# Designing a minibinder for a bacterial HIT domain

The site on this bacterial HIT domain-containing protein poses a mixed chemical problem. Greasy side chains lie beside acidic ones and exposed backbone, so a binder has to cover nonpolar surface without stranding polar groups away from water.

Target sequence: MSNTNRPLWAPWRIEYIRAEKENECFLCRMLEEDTDRDNLILFRSKTCAVVMNRFPYTSGHLMVCPQRHIADFSELTQEEDLEMCELTRRAIAALRNAMQPEGFNIGTNLGSAAGAGLKDHLHRHIVPRWVGDTNFMAVIGDRHVVPESLTTTYDILLEKF

Starting minibinder, 93 residues: GKKKADEKIDSLSEKEAKDLGKAVYHRLFTPRGLSKLSKKERKNKKKLNRFLNEESKDLPGDIDEEKRIKILKKILKKAAKLFPDFPEFKKFN

Folding the sequences together gives this model.
Amino acid sequence: MSNTNRPLWAPWRIEYIRAEKENECFLCRMLEEDTDRDNLILFRSKTCAVVMNRFPYTSGHLMVCPQRHIADFSELTQEEDLEMCELTRRAIAALRNAMQPEGFNIGTNLGSAAGAGLKDHLHRHIVPRWVGDTNFMAVIGDRHVVPESLTTTYDILLEKF
Amino acid sequence: GKKKADEKIDSLSEKEAKDLGKAVYHRLFTPRGLSKLSKKERKNKKKLNRFLNEESKDLPGDIDEEKRIKILKKILKKAAKLFPDFPEFKKFN
């Protein structure tokens, strides 16, 4: 129970940290490029996108973000707000169809105090959960149990969008 | 059968138990593994989830390694009964 209540936060892996230190938004770069599979972009709406997290907390960890480079909820247009909600529903449906999670953590980390790894580009985390997943990782005692087969996960999820 | 499989899992080294645990995690908590589960195995995953929650609900952040491995082996024994067709478990049948 205690391990299942950890707050959701952005991955703080070295690759994300190095990208921020280079003063470059990796979401903007990925959205600008015409290489969605390589960038793990699962879906693009008119104003938003669904991206698979390269450094997942659990397999299937997704992010929903506006395509514009904005940092705060107050900067979202009404259209962006509505599309963020629609893409969240769509992402949840895709995860349910592909992986049958038992629950989700959905949230946004705002600011460094909340553990935001990319604080200048708003993104909503959608983390699928299975009862005991965090506890099983803790019982194994190795934090690197999630496999690095990101492209296999991407292909399975893409079919559900 | 059942008693012999439990004894084999209890005799695993720490490294062997962790390696088996990682294999079970990959079959049950990744899209690739989940896509291969039968309908019966999906039901049994729910049973394993409940067992895991019960066995780990009071884990302190600083649990010592010996106690962690004991809990891991309990979970692996339950998984072996619930997922006998996983290749990783066939040697324990």
């Amino acid at each position: 129970m205690s391990n299942t209540n950890r707050p959701l936060w952005a991955p703080w892996r070295i690759e994300y940290i190095r990208a921020e230190k280079e003063n470059e938004c990796f979401l903007c770069r990925m959205l600008e490029e015409d290489t969605d599979r390589d960038n793990l972009i699962l879906f693009r709406s008119k104003t938003c996108a669904v991206v698979m997290n390269r450094f997942p907390y659990t397999s299937g960890h997704l992010m929903v973000c506006p395509q514009r480079h904005i940092a705060d909820f107050s900067e979202l247009t009404q259209e962006e707000d509505l599309e963020m909600c629609e893409l969240t529903r769509r992402a949840i449906a895709a995860l349910r169809n592909a992986m049958q999670p038992e629950g989700f953590n959905i949230g946004t980390n705002l600011g460094s105090a909340a553990g935001a790894g990319l604080k200048d580009h708003l993104h909503r985390h959608i983390v699928p959960r299975w009862v005991g997943d965090t506890n099983f990782m803790a019982v194994i005692g190795d934090r690197h149990v999630v496999p690095e087969s990101l492209t296999t996960t991407y292909d399975i999820l893409l079919e559900k969008f | 059968g059942k008693k012999k499989a439990d004894e084999k899992i209890d005799s695993l080294s720490e490294k062997e138990a962790k390696d088996l645990g990682k294999a079970v995690y990959h079959r049950l908590f990744t899209p690739r593994g989940l896509s291969k589960l039968s309908k019966k195995e999906r039901k049994n995953k729910k049973k394993l989830n409940r067992f895991l929650n019960e066995e780990s609900k009071d884990l302190p952040g600083d649990i010592d390694e010996e106690k962690r491995i004991k809990i891991l082996k309990k979970i692996l024994k339950k998984a072996a009964k619930l997922f006998p067709d996983f290749p990783e478990f066939k040697k324990f049948n």

Every structure and binding outcome here is computed, with no experimental measurement behind it. Each mutant is compared with the parent sequence, the best design at that point. Edits always refer to the binder, and residues numbered above 93 always belong to the target.

Mutant 1. Is L52Y worth making? Result: probably not; binding is predicted to fall. Leu52, in binder helix 4, rests against the target's Gly132 and Phe136. With tyrosine there, the binder cannot be placed reliably, which suggests that a large, polar-tipped ring fits this spot poorly.

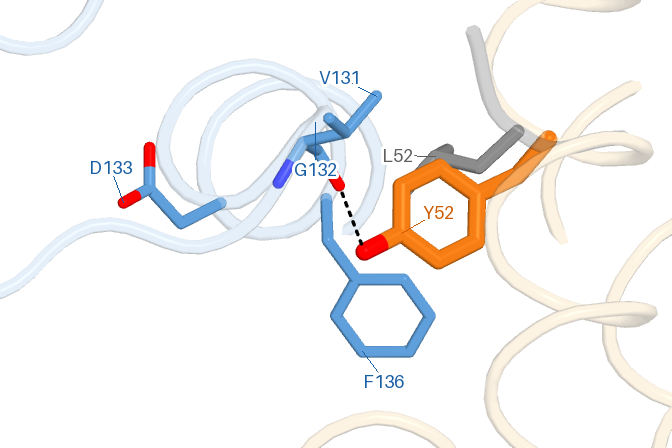
L52Y beside target Val131, Gly132, Asp133 and Phe136, with the old side chain gray, the new one orange and target residues blue. The close-ups each come from a single predicted structure, whose polar contacts are dashed; a bond that most other predictions lack is treated as absent in the text.

Mutant 2. Do R42V and L59A together weaken or strengthen the binder's grip? Result: neither; the predicted grip is essentially unchanged. Helix 4 loses a glancing contact between Arg42 and target Gln100, while binder loop position 59 still grazes Val139. A hydrogen bond from binder Asn49 to Glu102 also goes, apparently at little cost. The parent sequence stays.

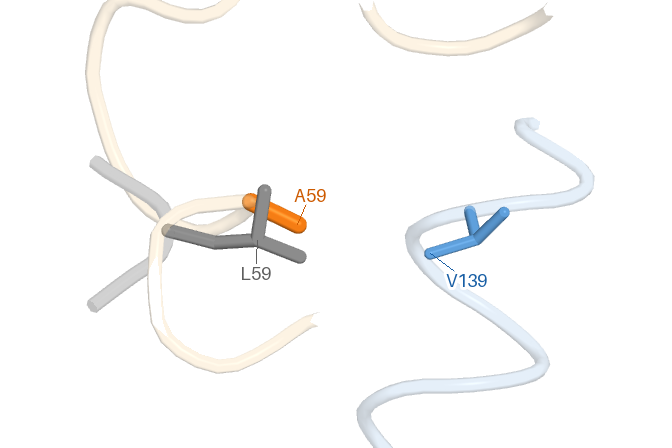
L59A beside target Val139.

Mutant 3. Does L72K give a binder at least as good as the parent sequence? Result: no, it is predicted to fall far short. Leu72 in helix 5 lies against target Val139, and the lysine version has no dependable binding arrangement. The likely problem is the cost of pressing a charge against nonpolar surface.

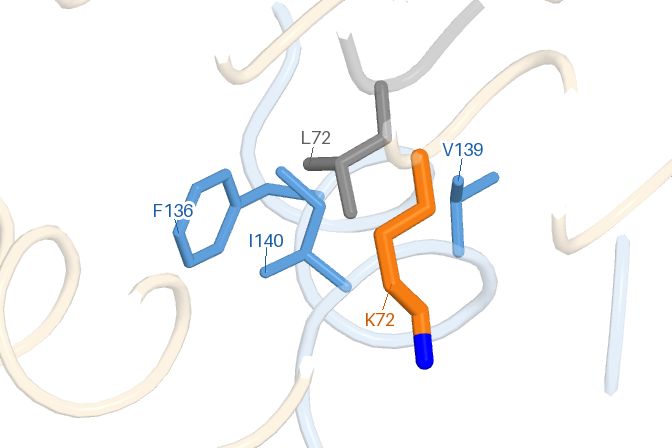
L72K with target Phe136, Val139 and Ile140.

Mutant 4. How would binding shift with K46R and L52V? Result: it is predicted to strengthen. In helix 4, Arg46 only brushes target Glu102, as lysine did. Val52 keeps leucine's contacts with Gly132 and Phe136 and adds Asn135, while binder Asn49 loses its hydrogen bond to Glu102. Either edit could be responsible, and both enter the parent sequence.

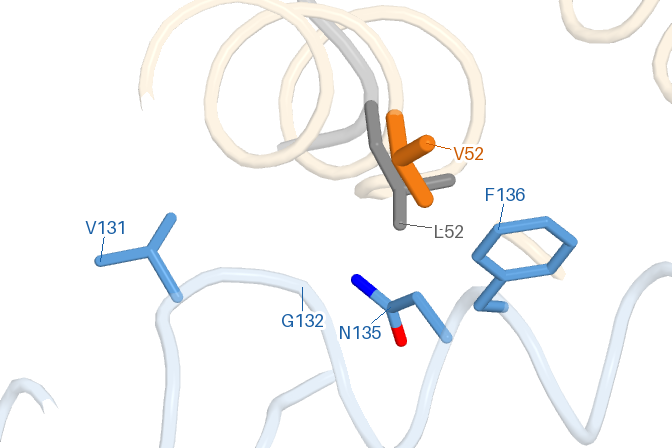
L52V with target Val131, Gly132, Asn135 and Phe136.

Mutant 5. What is the impact of N49W on binding? Result: strongly negative, according to the prediction. Asn49 in helix 4 sits against target Val131, and with tryptophan no convincing complex emerges. The double ring is probably too bulky for the space that asparagine occupies.

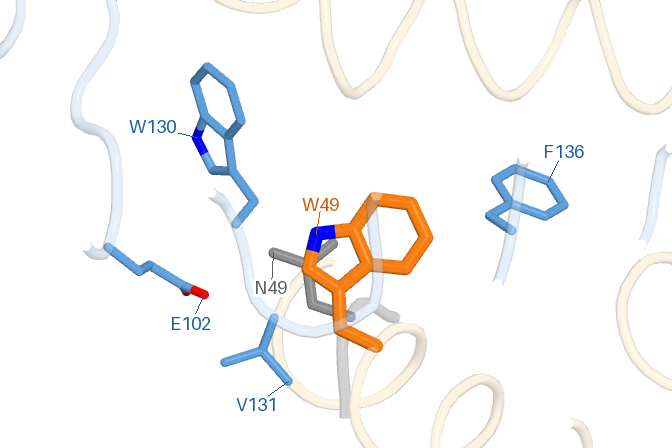
N49W with target Glu102, Trp130, Val131 and Phe136.

Mutant 6. Will the target be bound less tightly after S56N and L72P? Result: yes, far less tightly in the model. Ser56 in helix 4 meets target Asn135, and Leu72 covers Val139 and Ile140; the mutant's placement is uncertain. Proline may disrupt helix 5 as well as remove that packing, though S56N could share the blame.

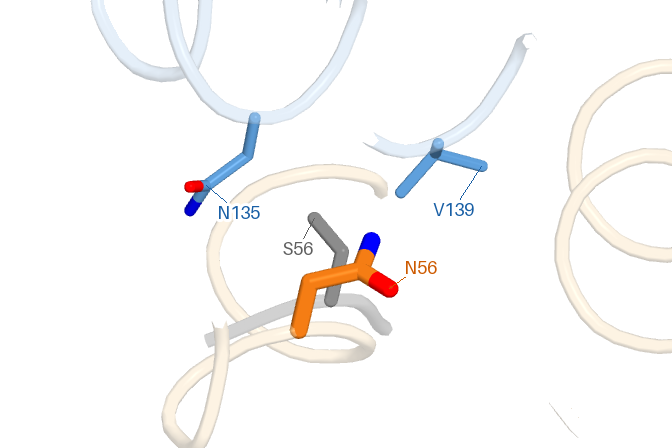
S56N with target Asn135 and Val139.

Mutant 7. Would S35I be worthwhile? Result: probably not; weaker binding is predicted. Ser35 in helix 3 has no consistent target contact, whereas isoleucine just reaches Ala98 and Ile156. These faint nonpolar contacts do not explain the decline.

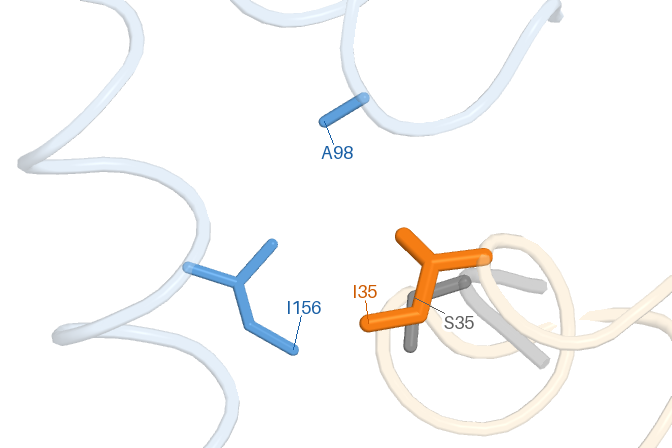
S35I with target Ala98 and Ile156.

Mutant 8. Do D58K and L72F loosen or tighten the grip? Result: they are predicted to loosen it greatly. Binder loop residue Asp58 makes no lasting contact, while Leu72 touches target Val139 and Ile140. The mutant finds no reliable fit. A rigid ring may crowd the leucine's site, but the charge reversal cannot be ruled out.

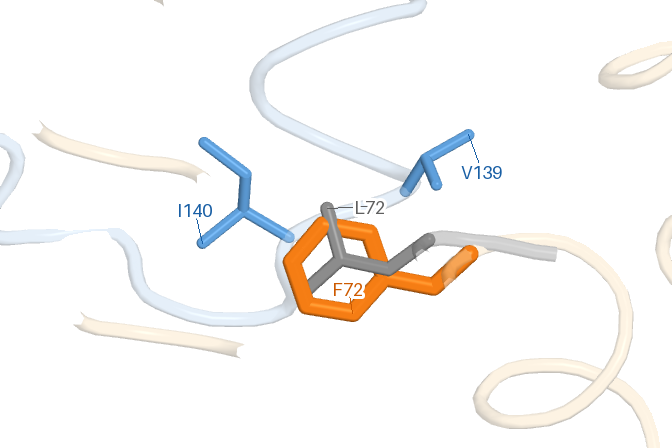
L72F with target Val139 and Ile140.

Mutant 9. Does K45G at least match the parent sequence? Result: no, its predicted binding falls short. Lys45 skims target Trp130, and glycine gives up that contact. Glycine also favors flexibility, so a less stable helix 4 may matter more than the lost touch.

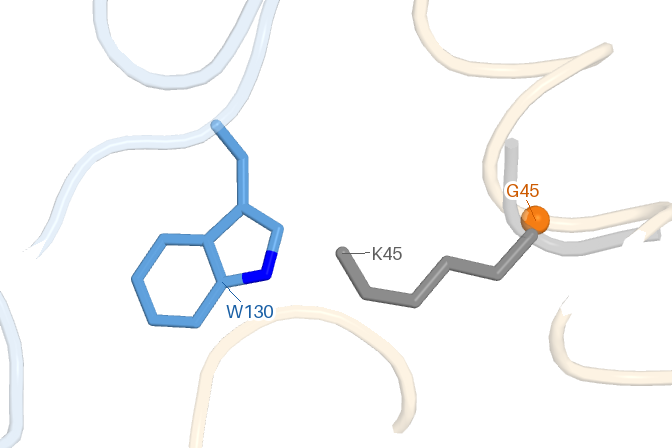
K45G beside target Trp130.

Mutant 10. How would binding respond to K45H with N49Y? Result: it is expected to weaken sharply. In the parent sequence these helix 4 positions brush target Trp130 and rest on Val131, respectively; the mutant has no well-defined bound position. Together with N49W, this hints that position 49 dislikes large rings, although histidine may contribute.

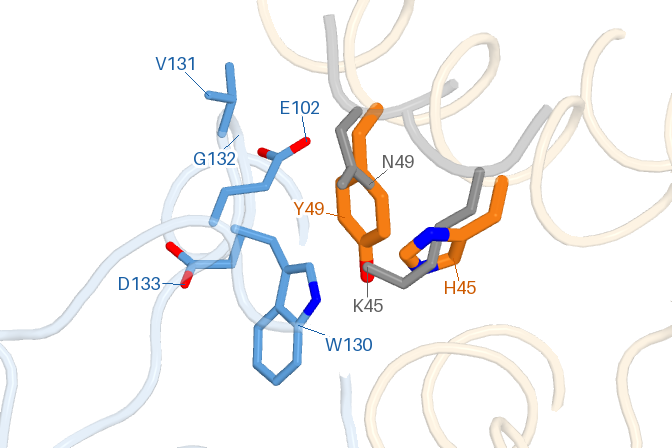
N49Y and K45H with target Glu102, Trp130, Val131, Gly132 and Asp133.

Mutant 11. What effect do F29Y and P31A have on binding? Result: a positive one is predicted. Tyr29 in helix 2 keeps phenylalanine's contacts with target Trp130, Asp133 and Phe136. Ala31 in helix 3 keeps Met99, Thr153 and Ile156, loses Leu157, and gains a backbone hydrogen bond to target Ser59. Alanine has the backbone NH that proline lacks, which may enable that bond. The edits' contributions cannot be separated, and both are carried forward.

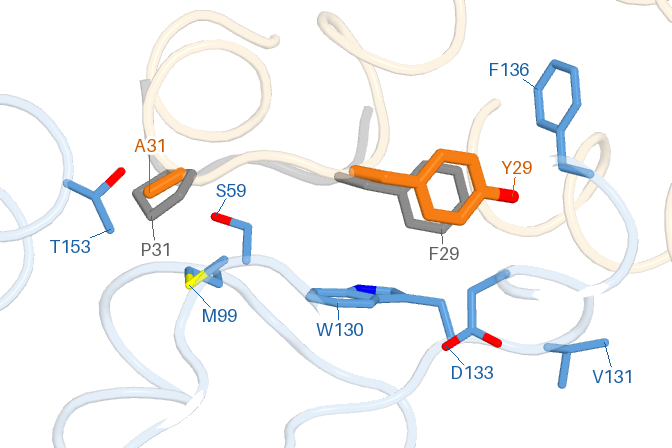
P31A and F29Y with target Ser59, Met99, Trp130, Asp133, Phe136 and Thr153.

Mutant 12. Will the target be held less tightly after V52L? Result: no, tighter binding is predicted, and the parent sequence regains its original leucine. Leu52 keeps target Phe136 but drops valine's contacts with Gly132 and Asn135. Meanwhile, binder Tyr29 leaves Phe136 for Gly132 and hydrogen bonds to the backbone of Val131 and Gly132. That may outweigh losing binder Asn49's packing on Val131 and binder Ser56's hydrogen bond to Asn135. Either the preference at position 52 depends on its neighbors, or K46R drove the gain in mutant 4.

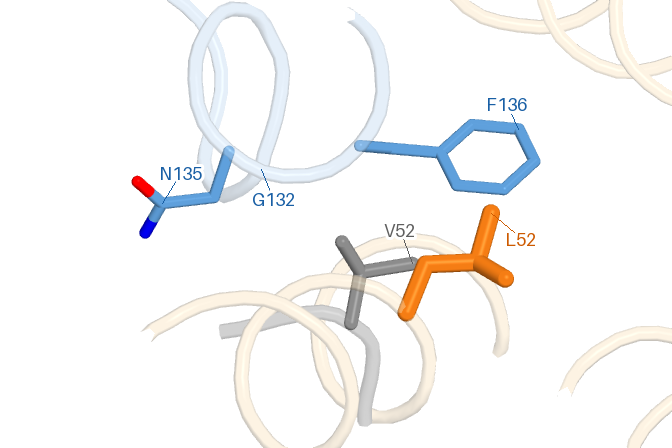
V52L with target Gly132, Asn135 and Phe136.

Mutant 13. Are N49A and L59F worth adopting? Result: probably not; binding is predicted to drop. Asn49 lightly touches target Trp130, Val131 and Gly132, while alanine reaches only Val131. Binder Phe59 covers Ala138 and Val139 just as leucine does. Elsewhere, binder Tyr25 gains a hydrogen bond to the Asp133 backbone, but binder Val24 and Arg50 lose their packing on Phe136 and Val131, possibly a poor trade.

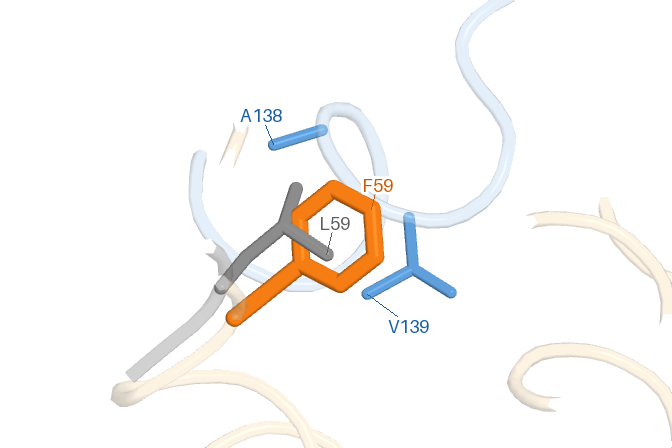
L59F with target Ala138 and Val139.

Mutant 14. Does R32E weaken or strengthen the grip? Result: it strengthens the modelled grip, and joins the parent sequence. Arg32 in helix 3 only grazes target Ser149, Thr152 and Ile156, whereas the shorter glutamate settles against Thr152. That closer fit may help, but the contacts explain the gain poorly: binder Tyr25 picks up Asp133 and Pro147, yet binder Lys22 loses its salt bridge to Asp142, Glu65 approaches that same acid, and Tyr29 loses its hydrogen bond to Gly132.

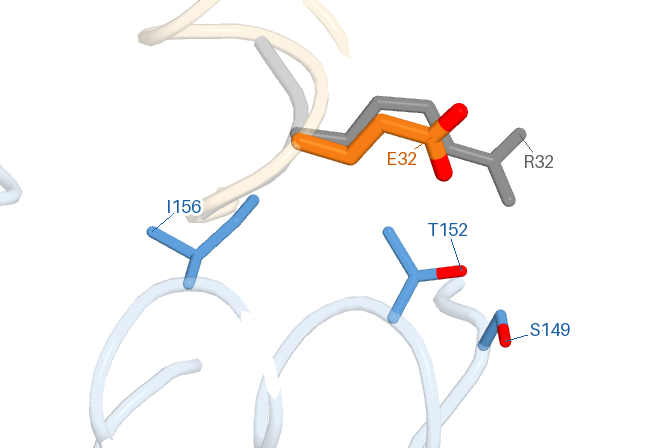
R32E with target Ser149, Thr152 and Ile156.

Mutant 15. Does Y29W clear the bar set by the parent sequence? Result: no, it is predicted to miss by a wide margin. Tryptophan retains target Trp130 and Asp133 and swaps Gly132 for Phe136, but loses tyrosine's hydrogen bond to the Val131 backbone. Binder Arg46 also loses a salt bridge to Glu102. Despite new contacts elsewhere, the larger ring seems to unsettle the fit.

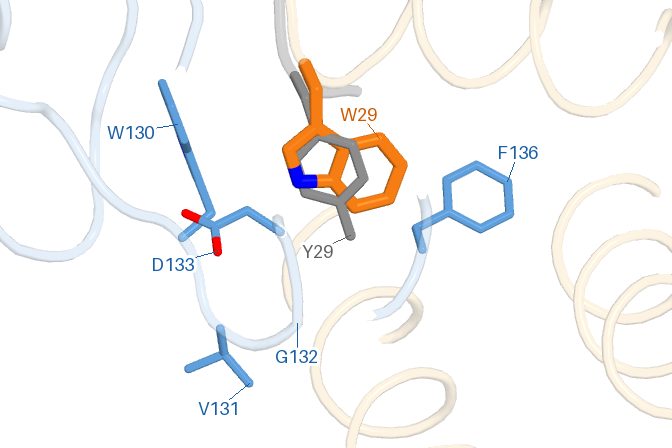
Y29W with target Trp130, Val131, Gly132, Asp133 and Phe136.

Mutant 16. How would binding shift if the binder took on K57E? Result: it is predicted to weaken greatly. Lys57 in helix 4 makes only a marginal contact with target Asn135, and losing it hardly explains so large a drop. The effect may be indirect, since binder Tyr29 loses its hydrogen bond to Val131 and Tyr25 leaves Asp133, even as Lys22 regains its salt bridge.

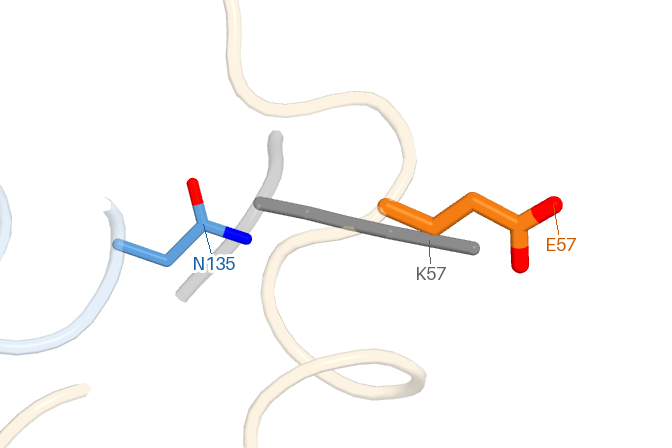
K57E beside target Asn135.

Mutant 17. How do H26Q and R50M affect binding? Result: negatively, by prediction. His26 in helix 2 skims target Pro147 and Glu148, while glutamine rests on Pro147 and hydrogen bonds to its backbone. In helix 4, methionine gives up Arg50's salt bridge to Glu102 and most of its contact with Val131. That loss plausibly outweighs both the new bond and the better charge pairing that appears around Asp142, though neither edit is tested alone.

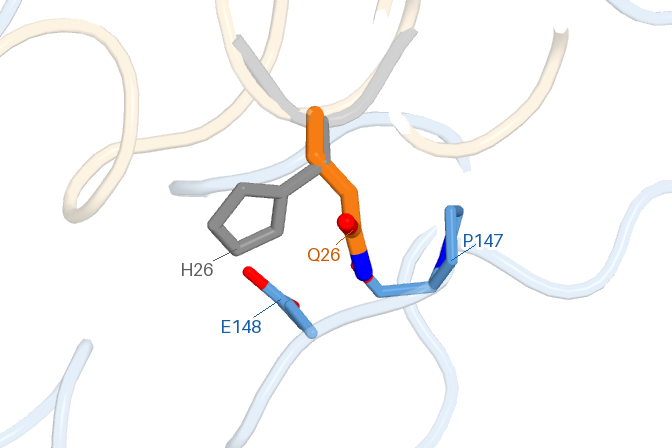
H26Q with target Pro147 and Glu148.

The best design overall is mutant 14, which carries F29Y, P31A, R32E and K46R. It is predicted to bind far better than the starting design, and its interface is modelled with confidence.

Final sequence: GKKKADEKIDSLSEKEAKDLGKAVYHRLYTAEGLSKLSKKERKNKRKLNRFLNEESKDLPGDIDEEKRIKILKKILKKAAKLFPDFPEFKKFN

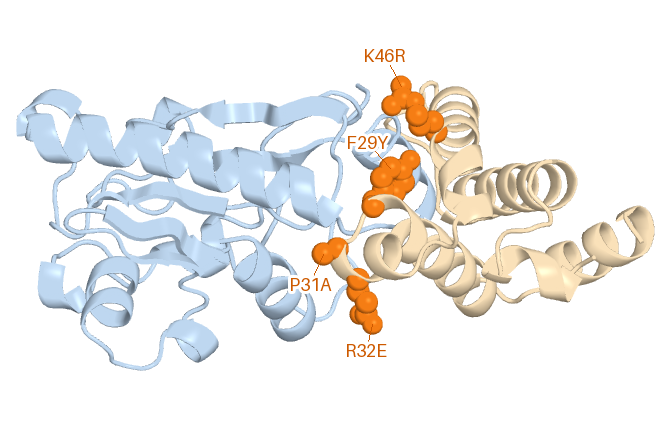
The whole final complex, with the target pale blue, the binder pale orange and side chains that differ from the start as orange spheres.

What does this target want from a binder? The predictions favor nonpolar cover for its Phe136, Val139 and Ile140, supplied by leucines at binder positions 52 and 72 and supported by Val24, Tyr25, Leu59 and Ile75. They favor tyrosine at position 29, hydrogen bonded to the target's Val131 backbone, together with alanine at 31, whose backbone bonds to target Ser59. Glutamate is preferred over arginine at 32. Around this core, positive binder residues meet the target's acids: Arg46 and Arg50 pair with Glu102, and Lys18 and Arg68 with Asp142.

The predictions argue against lysine at binder position 72, where proline and phenylalanine also fare badly in paired edits. They likewise disfavor large rings at 49, tyrosine at 52, tryptophan at 29, isoleucine at 35, glycine at 45 and glutamate at 57. The last three positions hardly touch the target, so sparse contact is no guarantee that a residue is free to change.